Designing an antibody Fv against an iron-only hydrogenase system regulator

Target, an iron-only hydrogenase system regulator from Bacteroidota (possibly one domain of it): MKETRIIGLLIRDRIKEAGKLQLTLSKHAHLIKSRLGFHELSENTCSRMGFVILHLSGKPEEWQAFETEISEIGGVEMQKMSFEL

Starting antibody: VH: DVQLQESGPSLVKPSQTLSLTCSVTGDSVKGSNWSWIRKFPGNRLEYMGYVKLSGDAKYNPSLKSRISITRDTSKNQYYLDLNSVTTEDTATYYCANYVLDYWGQGTLVTVSA VL: DIVLTQSPATLSVTPGNSVSLSCRASQSVGSDLHWYQQKSHESPRLLIKFVDILESGIPSRFSGSGSGTDFTLSINSVETEDFGMYFCQQGLSQPLTFGGGTKLEIK

Folding the sequences together gives this model.
Amino acid sequence: MKETRIIGLLIRDRIKEAGKLQLTLSKHAHLIKSRLGFHELSENTCSRMGFVILHLSGKPEEWQAFETEISEIGGVEMQKMSFEL
Amino acid sequence: DVQLQESGPSLVKPSQTLSLTCSVTGDSVKGSNWSWIRKFPGNRLEYMGYVKLSGDAKYNPSLKSRISITRDTSKNQYYLDLNSVTTEDTATYYCANYVLDYWGQGTLVTVSA
Amino acid sequence: DIVLTQSPATLSVTPGNSVSLSCRASQSVGSDLHWYQQKSHESPRLLIKFVDILESGIPSRFSGSGSGTDFTLSINSVETEDFGMYFCQQGLSQPLTFGGGTKLEIK
Repeated sequence: MKETRIIGLLIRDRIKEAGKLQLTLSKHAHLIKSRLGFHELSENTCSRMGFVILHLSGKPEEWQAFETEISEIGGVEMQKMSFEL
Repeated sequence: DVQLQESGPSLVKPSQTLSLTCSVTGDSVKGSNWSWIRKFPGNRLEYMGYVKLSGDAKYNPSLKSRISITRDTSKNQYYLDLNSVTTEDTATYYCANYVLDYWGQGTLVTVSA
Repeated sequence: DIVLTQSPATLSVTPGNSVSLSCRASQSVGSDLHWYQQKSHESPRLLIKFVDILESGIPSRFSGSGSGTDFTLSINSVETEDFGMYFCQQGLSQPLTFGGGTKLEIK
């Protein structure tokens, strides 16, 4: 049974955390099938809070290594979902 | 090889703060996240939370108002403070790495008047 | 919180026989299910990670199976060193949670 992993990230200050997050995503780019980034907007301001959704390839141990590095980034919260295909 | 060692008092009075230290060797507290877990009498395990390199921590919601996990990278140590303890906090306390594959030996803390 | 229910609470076995320990999750944890052994006066030891991957140094008589919500730890030909507590643990959702444990004891 093939398993797929979706990771949701809440970045509390995307301006502050962008560099380290981008480096970590680039290091593990081989695991990322798809990514969607967005942030909340108002008509007159830009929120510093950001959201990223990642669809991963690979295997659970590879996911653990990636997820551990993400978890080390300050101001980032992570939620994980797994689905059987 | 990573090794973890808990230290602190074995007896704490109710309403006081339980304070424990985890000393890490073979790795740097600066390079990873570090967790606290406790085991109650009767063999129930509870994940308490972890601290990040940044100093940010995530706590089990059941403890959020009472718990603090901090670190001192210069000493390669991280700490647990649990406020306002009761006899229900009597447990063996373990430190562990983030993925929970390295554990300390555990330290029994008894909360008693 | 994801609740992990282990059964039986106590399992008595004669060395040489095989056993299976059950762990059921209140919701799917995918493959983020791990097994620990704890002997008296010791800290927990990781046995199996991600359902069925043996940790380095763990004897091949241990194996794991299952997916989603239903998981099994199997011990082929139990040895006297295997007696103690066994816990499952889910790593998918914070807070991380453990099962209530199964005590494996000599019959």

The site spans a target helix from Pro60 to Glu72, the following loop and strand through Glu84, and Glu3 and Arg5 on another strand. It is rich in glutamate, with positive charge at Arg5 and Lys80. Antibody residues are marked VH or VL and numbered sequentially along each chain; unmarked residues belong to the target. All structures are computed, and every outcome comes from comparing predicted interfaces, with nothing measured. Each variant is made from and compared with the current lead, initially the starting antibody.

1. VL F50K replaces a CDR-L2 phenylalanine that rests against Pro60, Glu61 and Gln64. Is it true that this would impair recognition? Result: True, predicted recognition is impaired. Of those partners the lysine keeps only Gln64, and it sits near Arg5. The VL Lys49 salt bridge to Glu61 and the VH Tyr98 contact with Thr68 disappear. Lost packing and charge repulsion probably outweigh new contacts elsewhere with Glu72 and Glu84.

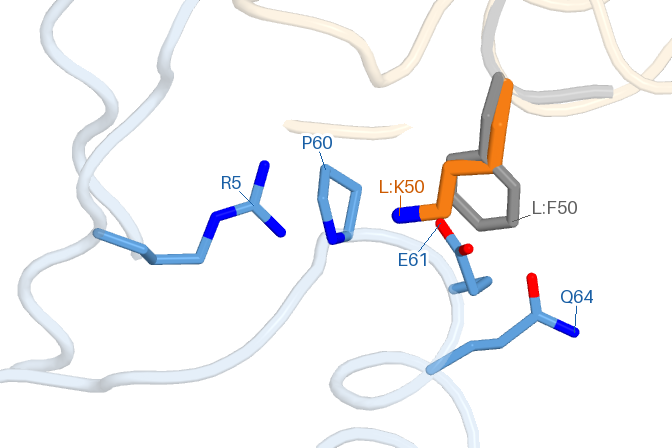
VL F50K, with the old side chain gray, the new one orange, and target residues Arg5, Pro60, Glu61 and Gln64 blue. In every panel, a dashed line is a polar contact in that particular model; the text counts only contacts that most of the models share.

2. VH V99H alters a CDR-H3 valine lying against Gln64. Is it likely to improve, impair or maintain binding? Result: It is predicted to maintain binding, so the current lead stays. Histidine touches and hydrogen-bonds to both Gln64 and Thr68, but VL Lys49 loses its salt bridge to Glu61, which may cancel the benefit.

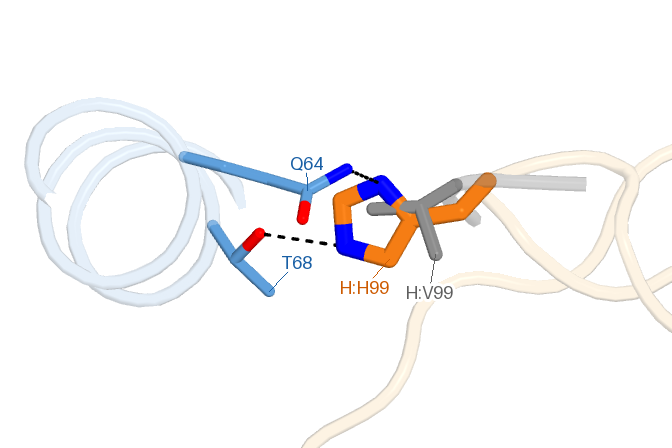
VH V99H beside Gln64 and Thr68.

3. VH S32E changes a CDR-H1 serine that grazes Glu72. Would it help or hurt the interaction? Result: Hurt, according to the prediction. The glutamate also only grazes Glu72, while VH Asn33 loses its hydrogen bond to the Ser71 backbone. An extra acid beside this acidic helix may unsettle the loop.

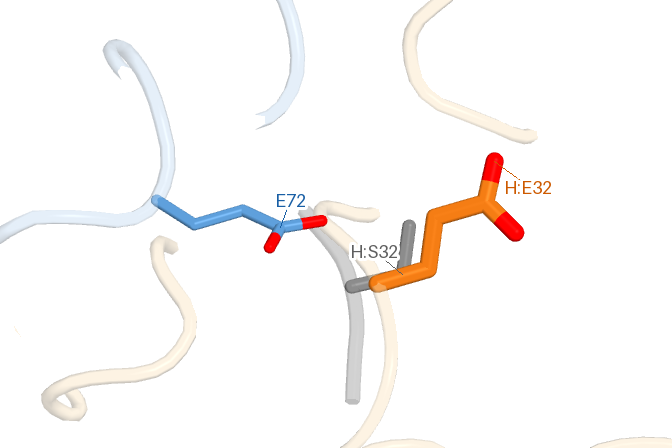
VH S32E beside Glu72.

4. VH G31Y replaces a CDR-H1 glycine in faint contact with Glu72. The claim is that recognition would suffer. True? Result: True, it is predicted to suffer greatly. No reliable bound arrangement emerges, so the tyrosine's contacts are unknown. The loop may depend on glycine's small size or backbone freedom.

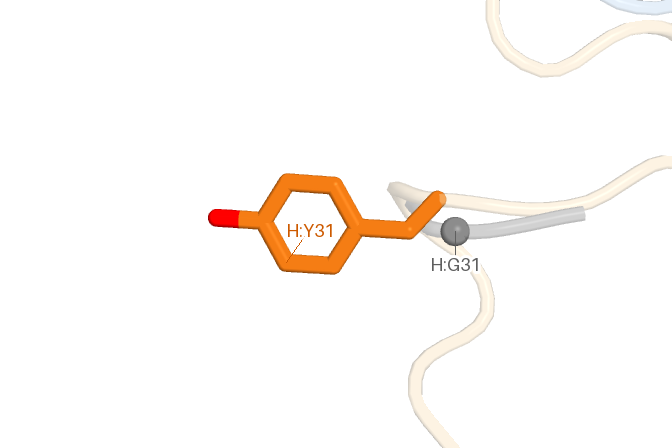
VH G31Y, with no target residue near enough to draw.

5. VH V99N exchanges the valine against Gln64 for asparagine. Would you expect binding to improve, weaken or hold? Result: Predicted binding improves, and this variant becomes the current lead. Asparagine keeps the Gln64 contact and adds a hydrogen bond to Thr68. Histidine bonds there too, so the advantage may lie in a smaller polar group that does so without costing contacts elsewhere.

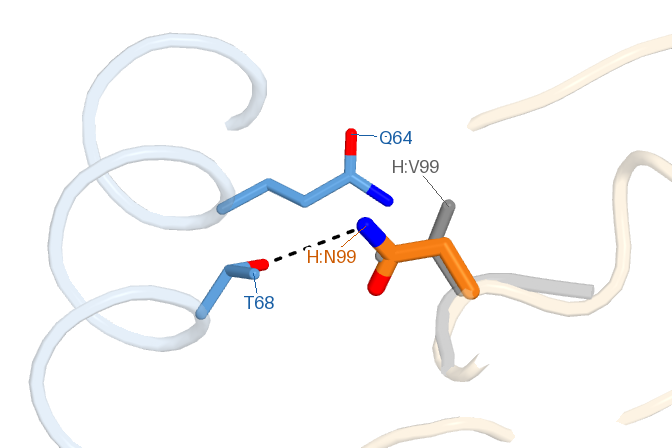
VH V99N with Gln64 and Thr68.

6. VL L92E replaces a CDR-L3 leucine that leans on Lys80. Does this help or hurt? Result: It hurts badly in the prediction, leaving no trustworthy placement on the target. An acid next to lysine looks attractive, but lysine also has a long hydrocarbon stem, which leucine probably covers better.

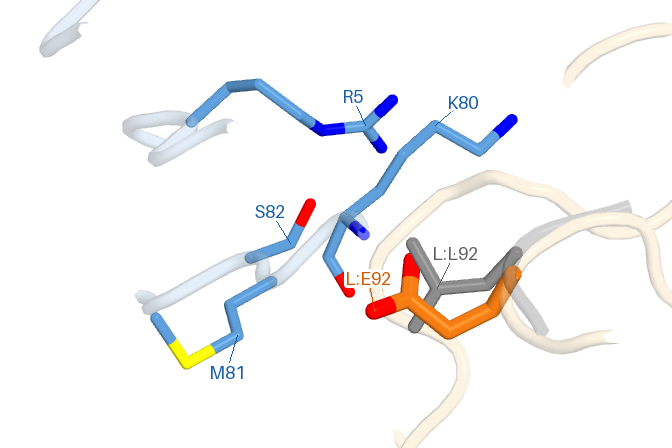
VL L92E overlaid on the earlier design's pose, with Arg5, Lys80, Met81 and Ser82.

7. VL G30Y changes a CDR-L1 glycine that brushes Glu3 and Ser82. Is it true that recognition would be impaired? Result: True, predicted recognition falls sharply, and the complex cannot be modelled with confidence. The large ring may crowd the target's strands or distort the antibody loop.

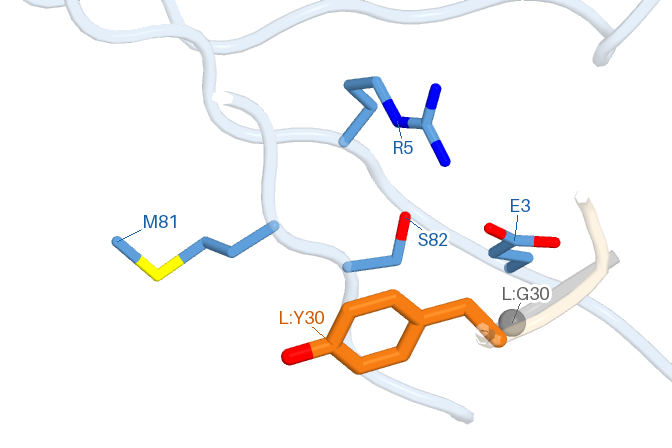
VL G30Y with Glu3, Arg5, Met81 and Ser82.

8. VL L92D puts aspartate in place of the leucine against Lys80. Should this improve, impair or maintain binding? Result: It is predicted to impair binding severely, with no dependable docking. The shorter acid fares like glutamate, suggesting that opposite charge cannot stand in for nonpolar contact here.

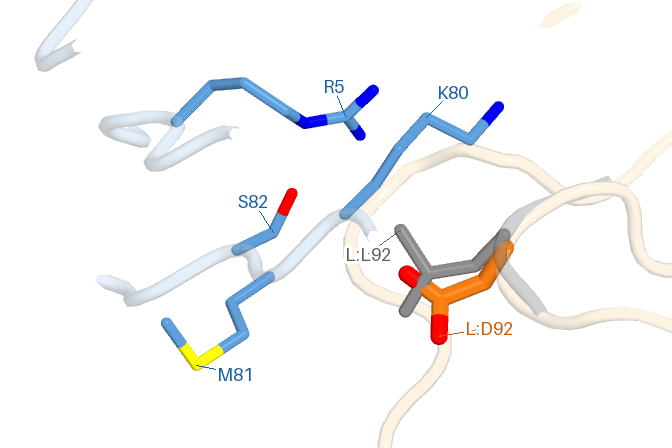
VL L92D overlaid on the earlier design's pose, with Arg5, Lys80, Met81 and Ser82.

9. VH K58Y, VL F50R and VL I53V come together. VH Lys58 in CDR-H2 forms a salt bridge with Glu77, VL Phe50 contacts Pro60, Glu61 and Gln64, and VL Ile53 touches Glu61. Would the set help or hurt? Result: Neither, really, as computed, and the current lead stays. The tyrosine and valine make no lasting target contact. The arginine lies against Pro60 and Glu61, forms a salt bridge with Glu61 and hydrogen-bonds to Gln64, while VL Lys49 loses Glu61 and VH Asn99 loses Gln64. Gains and losses may balance.

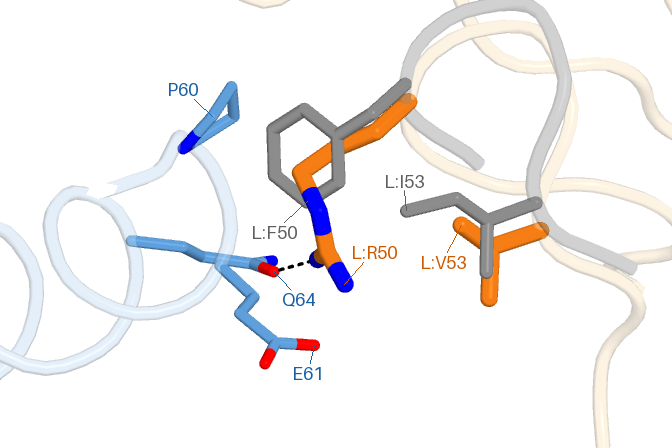
VL F50R and VL I53V with Pro60, Glu61 and Gln64.

10. VH N33R replaces a CDR-H1 asparagine that touches Glu72 and hydrogen-bonds to the side chain and backbone of Ser71. The claim is that this impairs recognition. True? Result: True, and the predicted loss is large. No convincing complex emerges. Despite the nearby glutamates, arginine may be too long for a position so close to the helix.

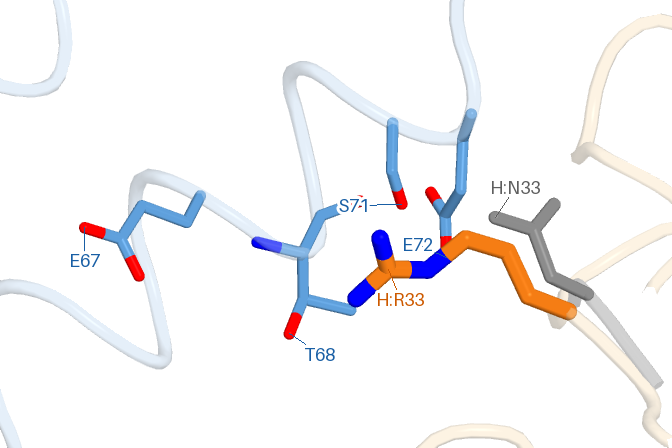
VH N33R overlaid on the earlier design's pose, with Glu67, Thr68, Ser71 and Glu72.

11. VH G31Y, VH N99Y and VL S31V replace, respectively, the glycine grazing Glu72, the asparagine meeting Gln64 and Thr68, and a CDR-L1 serine hydrogen-bonded to Glu3. Is binding likely to improve, weaken or hold? Result: Predicted binding weakens greatly, and the antibody's placement is uncertain. VH G31Y is very damaging alone and could account for this, so the other two changes cannot be judged.

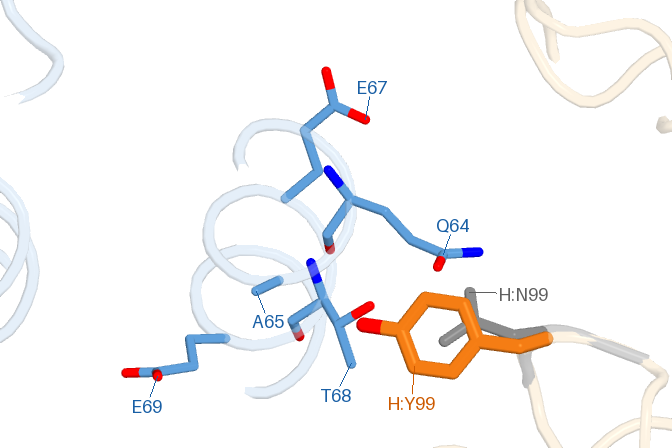
VH N99Y overlaid on the earlier design's pose, with Gln64, Ala65, Glu67, Thr68 and Glu69.

12. VH N33V puts valine where asparagine bonds to Ser71 and touches Glu72. Would it help or hurt the interaction? Result: Help, in the prediction, making this the current lead. Valine nestles against Ser71 and Glu72 without the hydrogen bonds, and VH Tyr98 loses contact with Thr68. A compact nonpolar group may fit well here while avoiding the cost of stripping water from an amide.

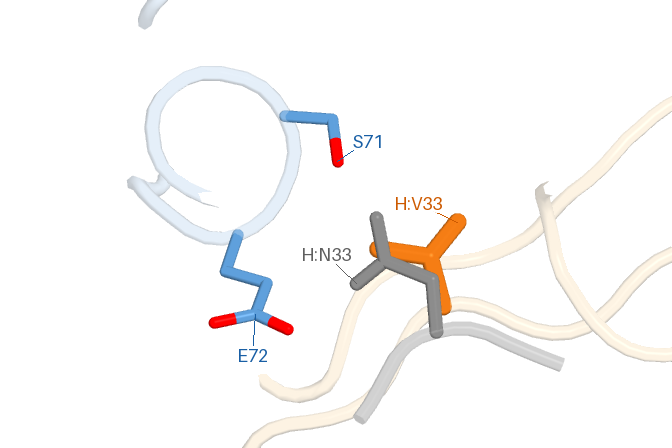
VH N33V beside Ser71 and Glu72.

13. VH S54E, VH Y98N and VL L92M alter a CDR-H2 serine skimming Gly74, a CDR-H3 tyrosine against Ser71 and the leucine on Lys80. Is it true that they would impair recognition? Result: True, predicted recognition is far poorer. The glutamate finds no steady partner, the asparagine hydrogen-bonds to Ser71 and the methionine keeps the Lys80 contact. The antibody shifts, with VH Asn99 leaving Gln64 and VL Phe50 leaving Glu61. That shift may explain the loss, but no single change can be blamed.

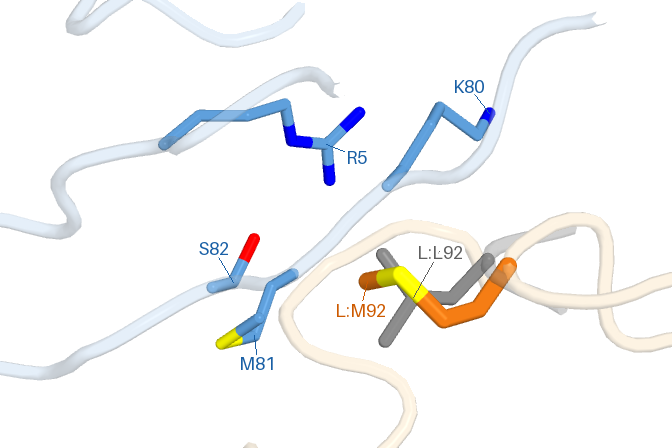
VL L92M with Arg5, Lys80, Met81 and Ser82.

14. VL G91S changes a CDR-L3 glycine whose backbone hydrogen-bonds to Lys80. Would you estimate that it improves, impairs or maintains binding? Result: Computed binding is maintained, and the change is not kept. The backbone bond survives, presumably because it needs no particular side chain. A hydrogen bond gained between VL Ser67 and Glu84 brings no clear benefit.

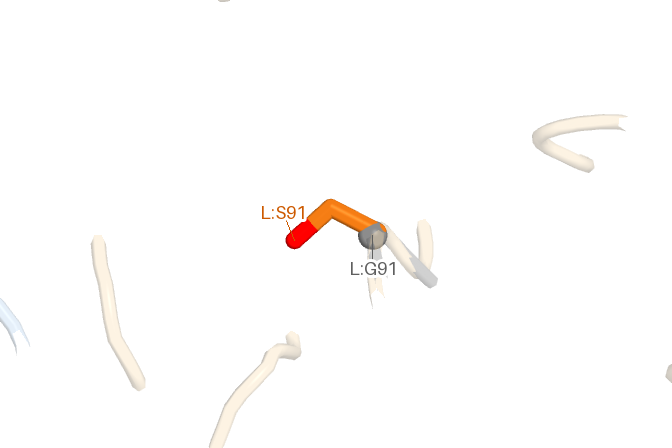
VL G91S, with no target residue near enough to draw.

15. VL L92N swaps the leucine on Lys80 for asparagine. Would this help or hurt? Result: Hurt, by a wide predicted margin, with no reliable bound structure. A neutral amide fares like both acids, which points to the loss of leucine's nonpolar bulk as the shared problem.

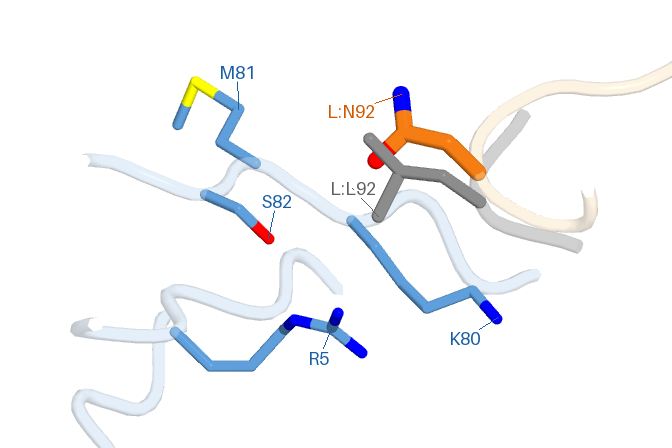
VL L92N with Arg5, Lys80, Met81 and Ser82.

16. VH V29I enlarges a CDR-H1 valine that has no lasting target contact. The claim is that recognition would be impaired. True? Result: Not true; predicted recognition stays steady, and the current lead remains. Isoleucine also stays clear of the target, so its extra carbon probably matters little.

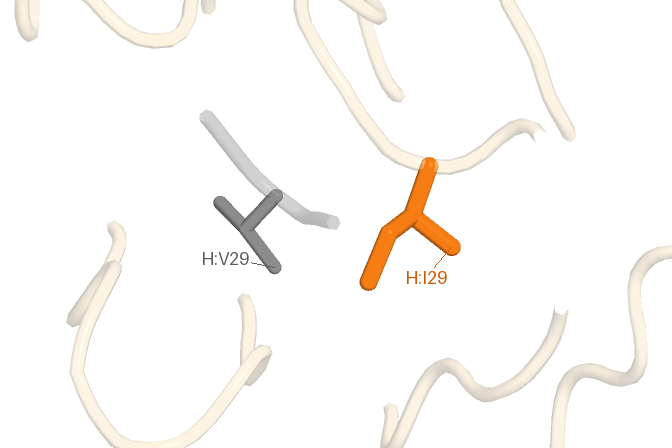
VH V29I, with the old binder overlaid on the new pose and no target residue near enough to draw.

17. VL D52K reverses the charge of a CDR-L2 aspartate with no steady target partner. Should binding improve, weaken or hold? Result: It is predicted to hold, and the change is left behind. Lysine finds no partner either, suggesting that added positive charge does little unless it reaches the target's acids.

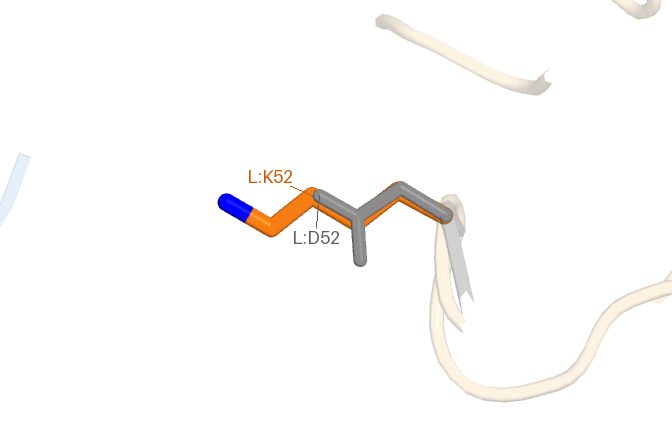
VL D52K, with no target residue near enough to draw.

18. VL F50L, VL V51I and VL G91S replace the phenylalanine on Pro60, Glu61 and Gln64, an adjacent valine without steady target contact, and the glycine bonded to Lys80. Would they help or hurt? Result: Help, as modelled, and the variant becomes the current lead. Leucine keeps all three partners, isoleucine has none and serine preserves the backbone bond. VH Tyr98 regains Thr68, and VL Ser31 now touches Pro60. The antibody may seat more snugly. VL G91S alone is neutral, but the share of each change in this combination is unresolved.

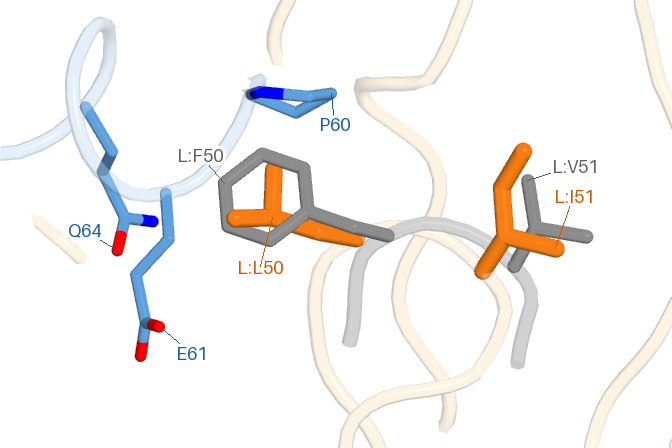
VL F50L and VL V51I with Pro60, Glu61 and Gln64.

Variant 18 is the best design overall, carrying VH N33V, VH V99N, VL F50L, VL V51I and VL G91S. Its interface is confidently modelled and is predicted to be far better than the starting one.

Final antibody: VH: DVQLQESGPSLVKPSQTLSLTCSVTGDSVKGSVWSWIRKFPGNRLEYMGYVKLSGDAKYNPSLKSRISITRDTSKNQYYLDLNSVTTEDTATYYCANYNLDYWGQGTLVTVSA VL: DIVLTQSPATLSVTPGNSVSLSCRASQSVGSDLHWYQQKSHESPRLLIKLIDILESGIPSRFSGSGSGTDFTLSINSVETEDFGMYFCQQSLSQPLTFGGGTKLEIK

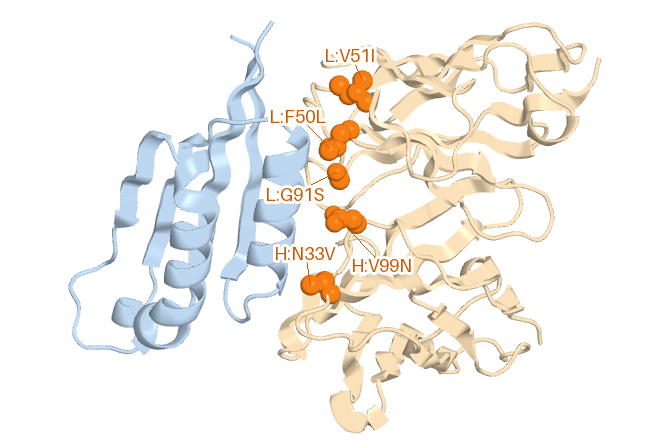
The whole final complex, with the target pale blue, the binder pale orange and side chains that differ from the start as orange spheres.

What does this target want from a binder? Along its helix, the predictions favor modestly sized side chains: nonpolar VH Val33 against Ser71 and Glu72, polar VH Asn99 bonding to Thr68, and a hydrophobic residue such as VL Leu50 over Pro60, Glu61 and Gln64. The ring of VH Tyr98 covers Thr68 and Ser71, while VL Lys49 and VL Ile53 meet Glu61 through charge and packing.

Beyond the helix, the predictions favor nonpolar VL Leu92 against Lys80, beside the backbone bond from VL Ser91. VL Asp32 forms salt bridges with Arg5 and Lys80, VL Ser31 bonds to Glu3, and VH Lys52 and VH Asp56 hold the target backbone between Ser71 and Val76, although no variant tests these four individually.

The predictions argue against acids or asparagine at VL 92, tyrosine in place of the glycines at VH 31 and VL 30, arginine at VH 33, glutamate at VH 32 and lysine at VL 50. Highly charged as this site is, they favor close fit over simply adding an opposite charge.